# Fitting a nanobody to a Ruegeria substrate-binding protein

A protein surface that mixes oily and charged side chains poses a chemical problem. A binder gains by covering the hydrophobic groups, but it pays for any polar group that it strips of water and leaves without a partner. Here a nanobody (VHH) faces such a site on a substrate-binding domain-containing protein from Ruegeria.

Target sequence, possibly one domain of the protein: MRSTQHLTDFGHKHIAYFGSIEQTLVREEGIAGYLSALDKLDGVRPIVWPCEETMRSGVEAIAAPRHQHPEVTGIVCNGDVVALGACFGLIRSNLKPGHDFSVVGFDDIEDAAVSTPGLSTMAINPKKLGTRLAEILLDRMRTPELPVRQFEHSATLVARGTSGPVPDH

Starting nanobody: QVQLAETGGGLVQPGGARTLSCAASESSAVIYREGWYRQAPGKPRELVAEIYFSGRTTYGDSLKGRFTISRDNAANTVNLQMNNLAPEDTALYYCNAGVPPTFYNEEYWGQGTQVTVSS

Predicted structure:
Amino acid sequence: MRSTQHLTDFGHKHIAYFGSIEQTLVREEGIAGYLSALDKLDGVRPIVWPCEETMRSGVEAIAAPRHQHPEVTGIVCNGDVVALGACFGLIRSNLKPGHDFSVVGFDDIEDAAVSTPGLSTMAINPKKLGTRLAEILLDRMRTPELPVRQFEHSATLVARGTSGPVPDH
Amino acid sequence: QVQLAETGGGLVQPGGARTLSCAASESSAVIYREGWYRQAPGKPRELVAEIYFSGRTTYGDSLKGRFTISRDNAANTVNLQMNNLAPEDTALYYCNAGVPPTFYNEEYWGQGTQVTVSS
Repeated sequence: MRSTQHLTDFGHKHIAYFGSIEQTLVREEGIAGYLSALDKLDGVRPIVWPCEETMRSGVEAIAAPRHQHPEVTGIVCNGDVVALGACFGLIRSNLKPGHDFSVVGFDDIEDAAVSTPGLSTMAINPKKLGTRLAEILLDRMRTPELPVRQFEHSATLVARGTSGPVPDH
Repeated sequence: QVQLAETGGGLVQPGGARTLSCAASESSAVIYREGWYRQAPGKPRELVAEIYFSGRTTYGDSLKGRFTISRDNAANTVNLQMNNLAPEDTALYYCNAGVPPTFYNEEYWGQGTQVTVSS
């Protein structure tokens, strides 16, 4: 998962995942990608913080992982809305997203680009995704016995200001 | 919340081979690591092998090379292949699953399956 890899490339070892853990057809994205990226590091345990995908949930939630797991230096979120909420929660605590604590979202919504600092996130191409879904549906209509496909690899990292190197202390 | 079931234990001759299997119950818990531990009578429990979500593996000291852990996605099991077994491998073998820390216990254990190596 490129969002988690982005933080591990900056030297982060203790990264929390904010988002749903429910089983879906796309479990290989989100939490699965997060787990796979962390498995590359020895002695690192994943930390999963289930939360609603709302701005308020992000604002309120960022404190608990930081208190219960003070070793955590960054989070990956399964949505930009909750990620922006986490950034606001950090700012309320006089912390700078990208400097004191790293945040990566998902979707690349308009607010991610225009926020200050800009939100590091994963961009999807809605037209390419829609075309891919239509192709899968047409294939199954023509040949219903085909195996169920899962979505893979439709998102691109957009590095902005909310992610950066591990803080010294 | 996660229940683990071990199979494959039993009596085996020295130099023989055996495969243990571990199946996890359906659960909402996220399992990021599964593995095998063993405990011989009068000895502390020791790590045998672990396999992570990515497929990366780790082994207890001195066991790498003879023991191989793998995941069988078709059977939804985590398997321990044991080769060239010796009497010192006689132990109760436990399956273990790691769950990310949030609110509950971080790991779950099976009941264990006995492997006995005799001449």

All structures and outcomes here come from computation, and none is an experimental measurement. Residues are numbered sequentially along each chain, not by an antibody scheme. Each round mutates the best design so far, called the reference. The first reference is the starting nanobody, which has no reliable predicted placement on the target.

## Round 1

What does Y32E/P100M do to the nanobody's CDR1 and CDR3 loops?

Result: The variant scores below the reference. An aromatic ring becomes an acid, and a rigid proline becomes a flexible methionine. Neither design is placed reliably, so contacts cannot explain the difference.

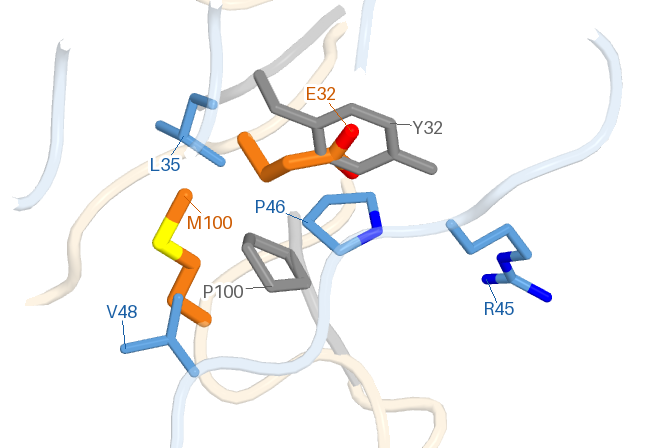
Y32E/P100M, with old side chains in gray, new ones in orange, and target Leu35, Arg45, Pro46 and Val48 in blue. Throughout, dashed lines are the polar contacts of just the one model drawn; the text goes by what most predictions agree on, which may be fewer bonds.

## Round 2

How does Y32F/P100S fare at the same positions?

Result: It ranks lower. Binder position 32 keeps its ring but loses its hydroxyl, while position 100 becomes small and polar. Again there is no dependable interface to interpret.

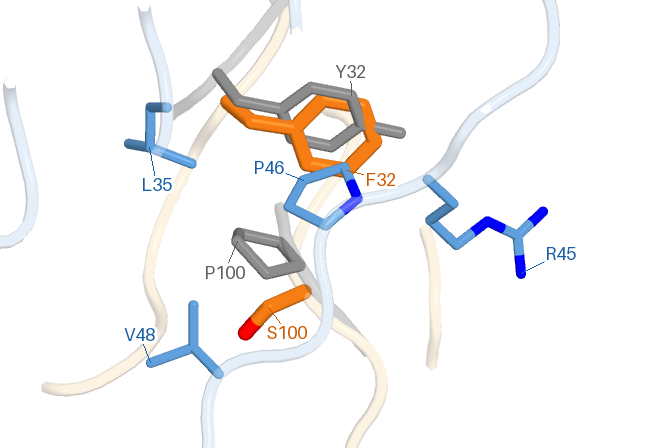
Y32F/P100S near target Leu35, Arg45, Pro46 and Val48.

## Round 3

What happens with F53R, in CDR2?

Result: This mutation is inferior by the score. A flexible positive side chain replaces a hydrophobic ring, but the placement remains uncertain, and so does the cause.

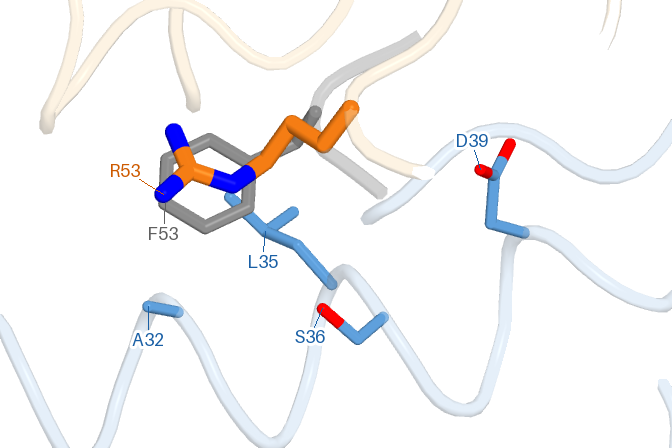
F53R with target Ala32, Leu35, Ser36 and Asp39.

## Round 4

What about Y52G/S54A, on either side of binder Phe53?

Result: The pair scores above the starting design and becomes the reference. The nanobody now has a credible placement. Its Ala54 rests against Ser36 and Asp39 on a target helix, and makes a backbone hydrogen bond to that aspartate, which binder Gly52 only grazes.

Removing the bulky tyrosine may let CDR2 approach the helix, or alanine may fit there better than serine. Because the mutations arrive together, neither can claim the credit.

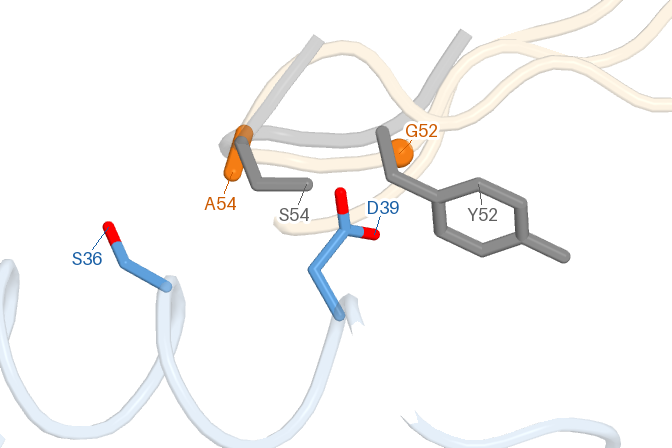
Y52G/S54A beside target Ser36 and Asp39.

## Round 5

How does V30I/Y32F/G52V/P100L, spanning all three loops, compare?

Result: It ranks lower than the reference. Binder residue 30 moves from target Ile21 to Ile31. Binder residues 32 and 100 keep their packing partners, though Phe32 cannot make the tyrosine's hydrogen bond to target Arg45.

The new Val52 presses on target Asp39, the nanobody shifts, and its Gly55 and Arg56 lose their backbone hydrogen bonds to that residue. Arg56 bonds to the aspartate's backbone instead. Crowding by valine is a plausible cause, but it is only one of four changes.

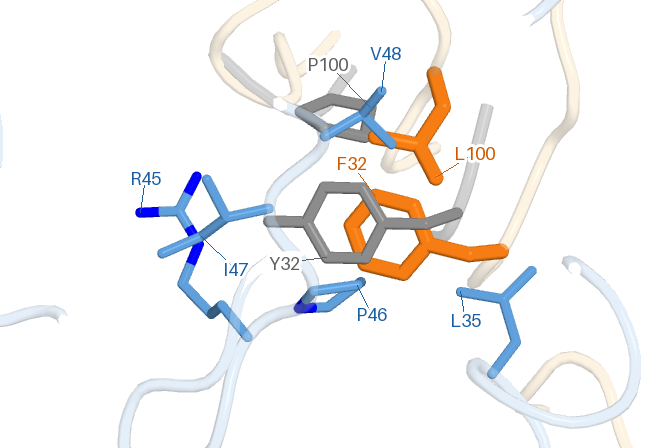
Y32F/P100L with target Leu35, Arg45, Pro46, Ile47 and Val48.

## Round 6

What does P100V do alone?

Result: Valine is superior by the score and is carried forward. The proline lies against target Pro46 and Val48, whereas the valine contacts just Val48. Its binder neighbors rearrange: Pro101 moves from target His69 to Pro50, and Thr102 settles against target Pro46, hydrogen bonding to its backbone.

Proline's ring restricts the backbone, so the benefit may come from freeing CDR3 to sit differently while keeping a compact hydrophobic side chain.

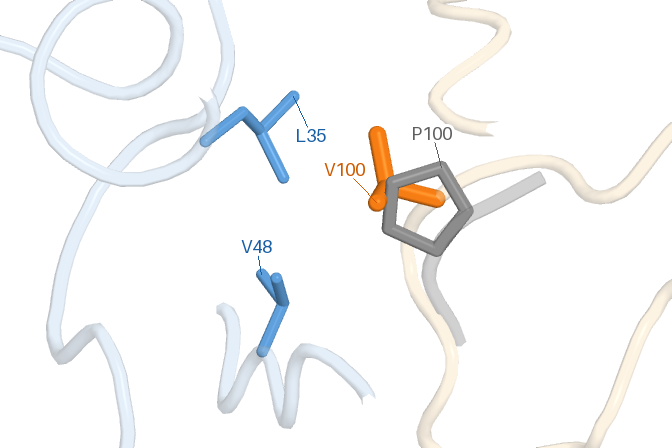
P100V near target Leu35 and Val48, with the old binder superimposed on the new pose.

## Round 7

Where does G55S/N105Y rank?

Result: It scores below the reference. Binder Gly55 makes a backbone hydrogen bond to target Asp39, which serine hardly reaches. Binder Tyr105 leans on target Arg45 in place of the asparagine's hydrogen bond.

CDR3 gains contact with target Leu35 and a backbone bond to Val48, but gives up the Pro50 and Pro46 interactions acquired in round 6. The losses may outweigh the gains.

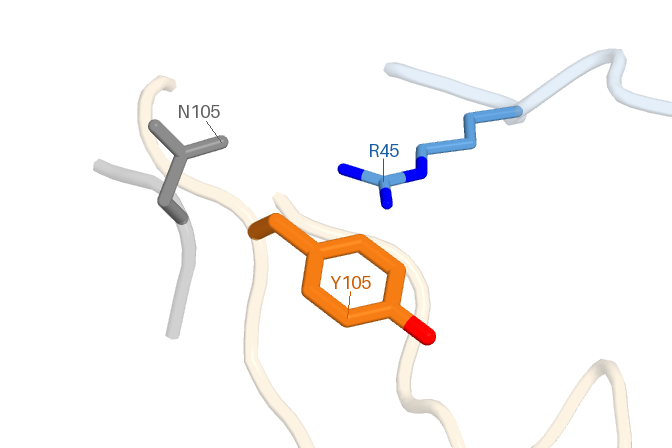
N105Y beside target Arg45.

## Round 8

What follows from V30I/F53Y/P101R/F103G?

Result: The combination ranks higher, and all four mutations enter the reference. Binder Val30 only brushes target Leu35, while the longer isoleucine reaches the hydrophobic Ile21 and Ile31. Binder Tyr53 keeps the phenylalanine's contacts with target Ala32, Leu35 and Ser36, and its backbone bond to Asp39.

In CDR3, Arg101 makes little contact, and Thr102 takes over target Pro50 while releasing Pro46 and Val48. Binder Asn105 now bonds to the backbone of target Pro46. Binder position 103 trades ring packing against target Trp49 for a backbone-to-backbone hydrogen bond with Val48, the kind of pairing that suits an exposed strand. Either this bond or the added hydrophobic contact could contribute, but no mutation is isolated.

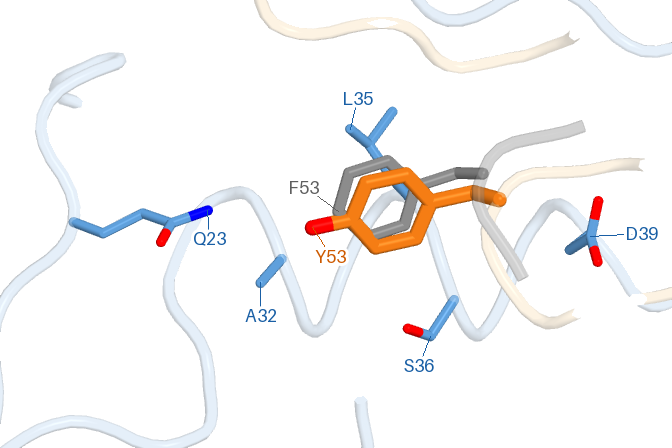
F53Y with target Gln23, Ala32, Leu35, Ser36 and Asp39.

## Round 9

What is the effect of replacing two binder tyrosines with Y32I/Y53W?

Result: The design scores far below the reference. In the reference, binder Tyr32 covers target Leu35 and Pro46, and Tyr53 lies along the target helix. The variant cannot be placed reliably. Isoleucine may be too short or tryptophan too large, though no contacts are available to confirm either.

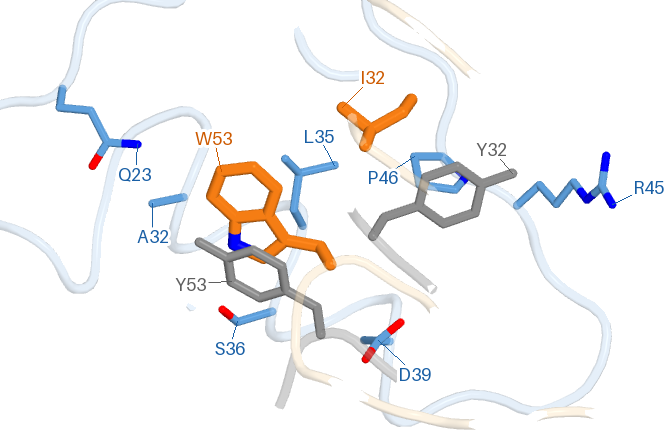
Y32I/Y53W among target residues including Ala32, Leu35, Asp39 and Pro46.

## Round 10

How does the single mutation N105F fare?

Result: Phenylalanine is inferior by the score. It lies against target Arg45 and Pro46 but cannot make the asparagine's hydrogen bond to the Pro46 backbone. A new bond from binder Tyr32 to the backbone of target Leu38 does not appear to compensate. Together with round 7, this suggests that position 105 is better used for hydrogen bonding than for aromatic packing.

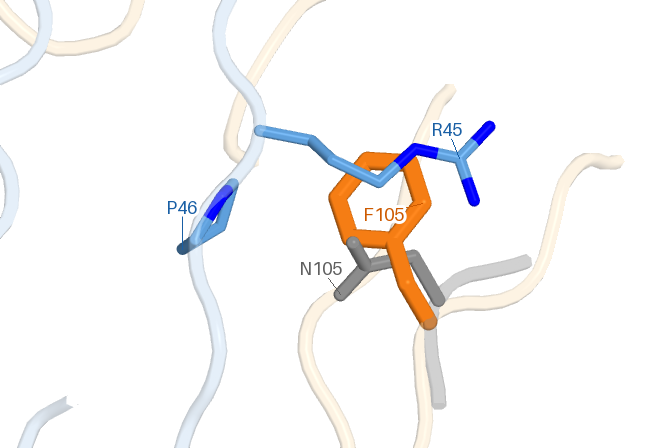
N105F beside target Arg45 and Pro46.

## Round 11

What does I30P/Y32N/R56Y/N105Q change?

Result: This variant ranks far lower. Binder Pro30 keeps the isoleucine's partners and adds target Leu35, which binder Asn32 no longer reaches. Binder Tyr56 retains the backbone bond to target Asp39 and touches Lys40, but it lacks the charge for arginine's salt bridge to Asp42. Binder Gln105 contacts target Pro46 without the asparagine's hydrogen bond. Any of these losses could matter.

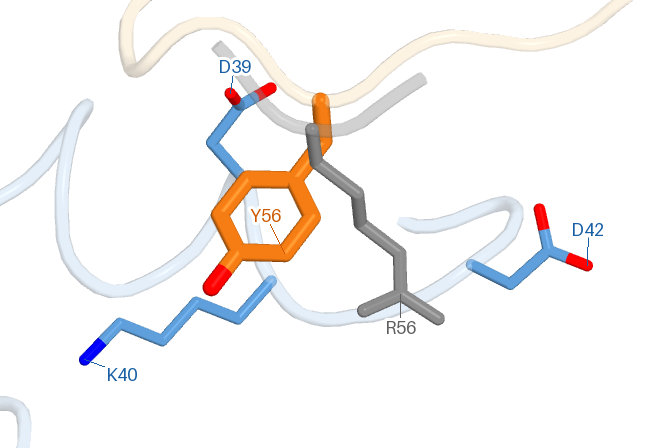
R56Y with target Asp39, Lys40 and Asp42.

## Round 12

How do the aliphatic side chains of Y32L/Y53M compare with the rings?

Result: They are far inferior by the score. The tyrosines' contacts with the target helix and Pro46 give way to an uncertain placement. Both replacements are hydrophobic, which suggests that at least one of these positions also depends on shape.

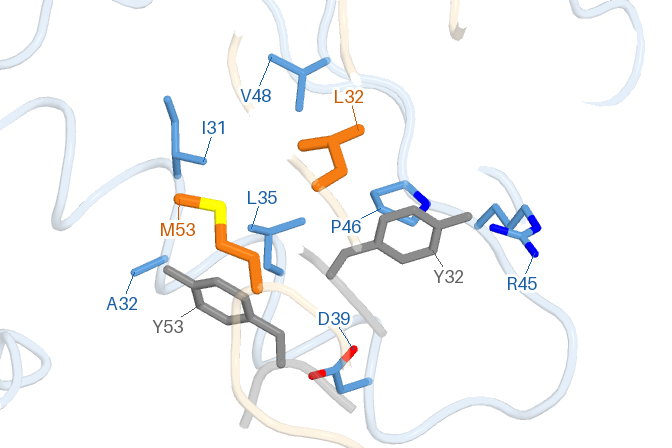
Y32L/Y53M near target residues including Ala32, Leu35, Asp39 and Pro46.

## Round 13

What does Y32F do on its own?

Result: It scores about level with the reference, which keeps its tyrosine. The phenylalanine stays on target Pro46 and leaves Leu35, which binder Val100 picks up. The hydroxyl appears dispensable in this design, something the combined mutations of rounds 2 and 5 could not reveal.

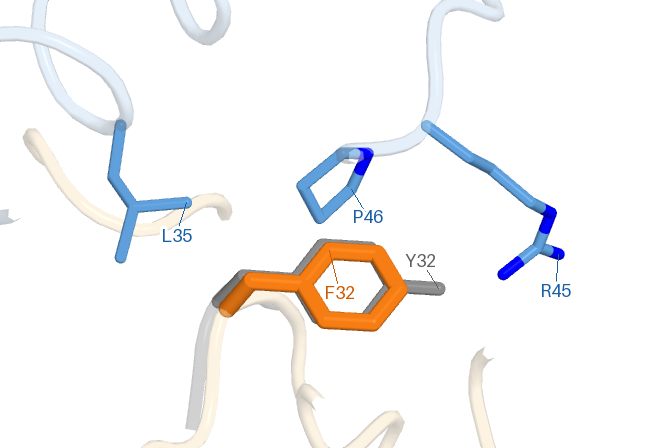
Y32F with target Leu35, Arg45 and Pro46.

## Round 14

Where does Y32T/G52A/G55F/R56K land?

Result: It ranks far below the reference. With no trustworthy placement, the cause is open. The mutations remove the ring covering target Leu35 and Pro46, enlarge two glycines beside Asp39, and shorten the positive side chain paired with Asp42. Glycine allows close approaches and unusual backbone angles, so CDR2 may no longer fit.

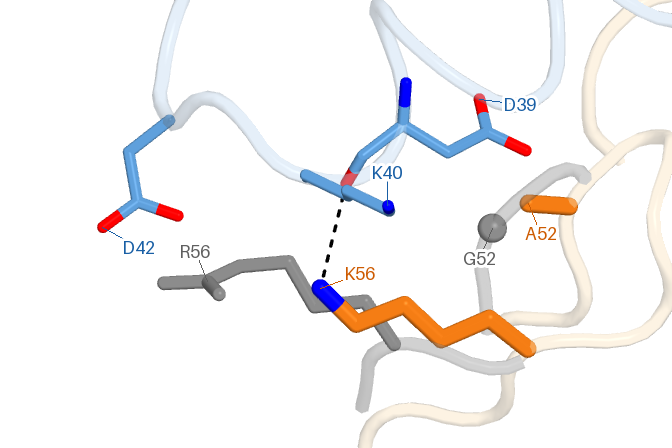
G52A/R56K near target Asp39, Lys40 and Asp42.

## Round 15

What happens when T102P puts a proline into CDR3?

Result: The ranking is essentially unchanged, and the threonine stays. Both residues rest on target Pro50, so that contact seems to accept either. Binder Gly103 gains a backbone hydrogen bond to target His69 without a clear benefit.

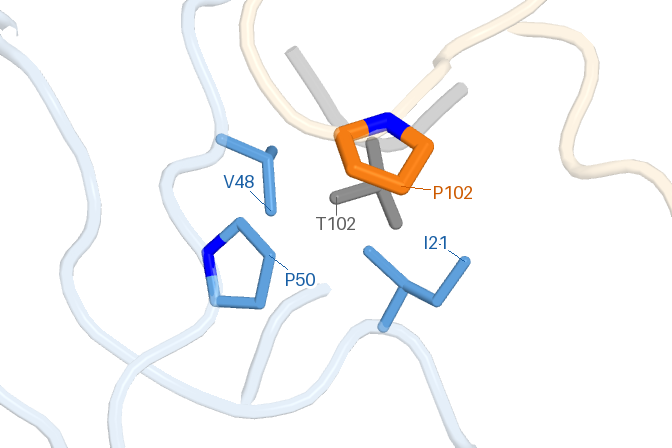
T102P with target Ile21, Val48 and Pro50.

## Round 16

How does I30Q/Y53I perform?

Result: The pair scores far below the reference. The polar Gln30 of the binder keeps target Ile21 but loses Ile31. Binder Ile53 touches target Leu35 and Asp39, but loses Ala32, Ser36 and the backbone bond to Asp39. Both changes reduce coverage of the helix, a likely reason for the drop, even though binder Val100 gains contact with target Leu35.

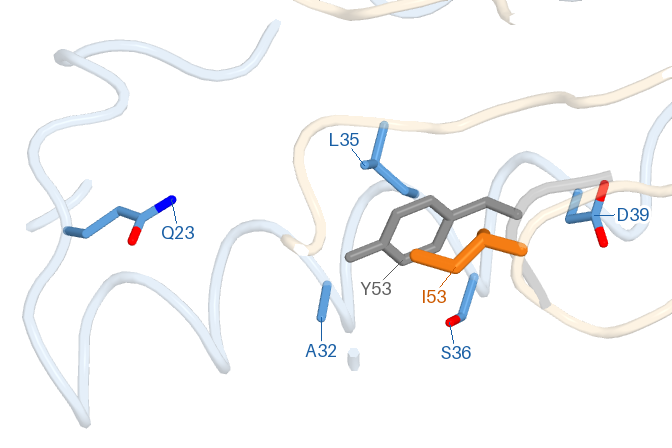
Y53I with target Gln23, Ala32, Leu35, Ser36 and Asp39.

## Round 17

What is the effect of Y32K?

Result: Lysine is far inferior by the score. It finds no stable partner, whereas tyrosine covers target Leu35 and Pro46. Binder Ile31 and Ala54 move onto target Leu35, binder Tyr53 leaves target Ala32 and Ser36 for Pro46, and binder Ile30 loses target Ile21. A charged group probably suits this hydrophobic patch poorly, and the disturbance spreads to neighboring contacts.

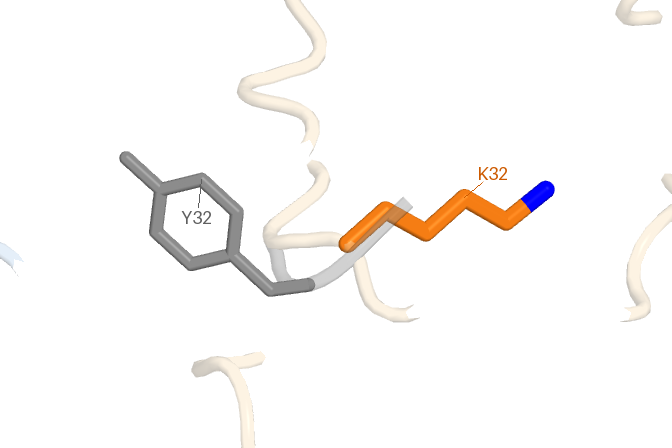
Y32K, with the old binder superimposed on the new pose and no target residue near enough to draw.

## What this target wants from a binder

The best design is the reference from round 8, carrying V30I/Y52G/F53Y/S54A/P100V/P101R/F103G. It ranks far higher than the start, and its interface is predicted with moderate confidence.

Final nanobody: QVQLAETGGGLVQPGGARTLSCAASESSAIIYREGWYRQAPGKPRELVAEIGYAGRTTYGDSLKGRFTISRDNAANTVNLQMNNLAPEDTALYYCNAGVVRTGYNEEYWGQGTQVTVSS

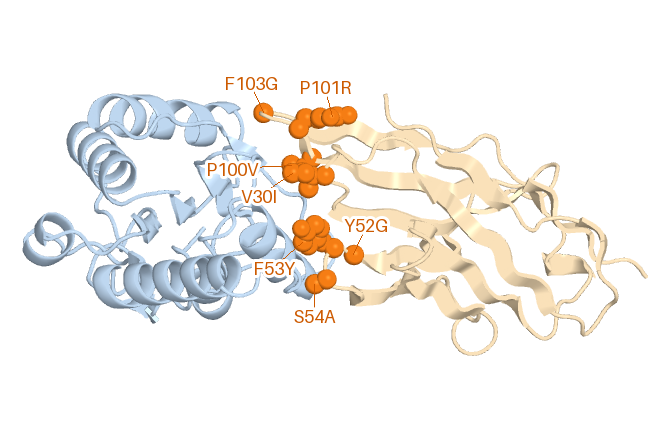
The final complex, with the target in pale blue, the binder in pale orange, and side chains that differ from the start as orange spheres.

The predictions favor hydrophobic cover over the helix and its surroundings. Binder Ile30 meets target Ile21 and Ile31, tyrosine or phenylalanine at binder position 32 lies on target Pro46, and a similar ring at binder position 53 spans target Ala32, Leu35 and Ser36. The evidence is most direct at position 32, where phenylalanine and lysine are each tested alone.

Around target Asp39, they favor a compact CDR2 with Gly52, Ala54 and Gly55. The backbone of binder residues 53 to 56 supplies the hydrogen bonds, and the positive Arg56 pairs with target Asp42.

Along the strand, they favor a close-fitting CDR3. Val100 packs against target Pro46 and Val48, threonine or proline at 102 meets target Pro50, and Gly103 and Asn105 hydrogen bond to the target backbone.

The predictions argue against a charge at binder position 32 and an aromatic ring at 105. Less certainly, because those mutations mostly come in combinations, they also disfavor bulk at 52 or 55, loss of the positive charge at 56, and replacing the ring at 53 with tryptophan or a nonaromatic side chain.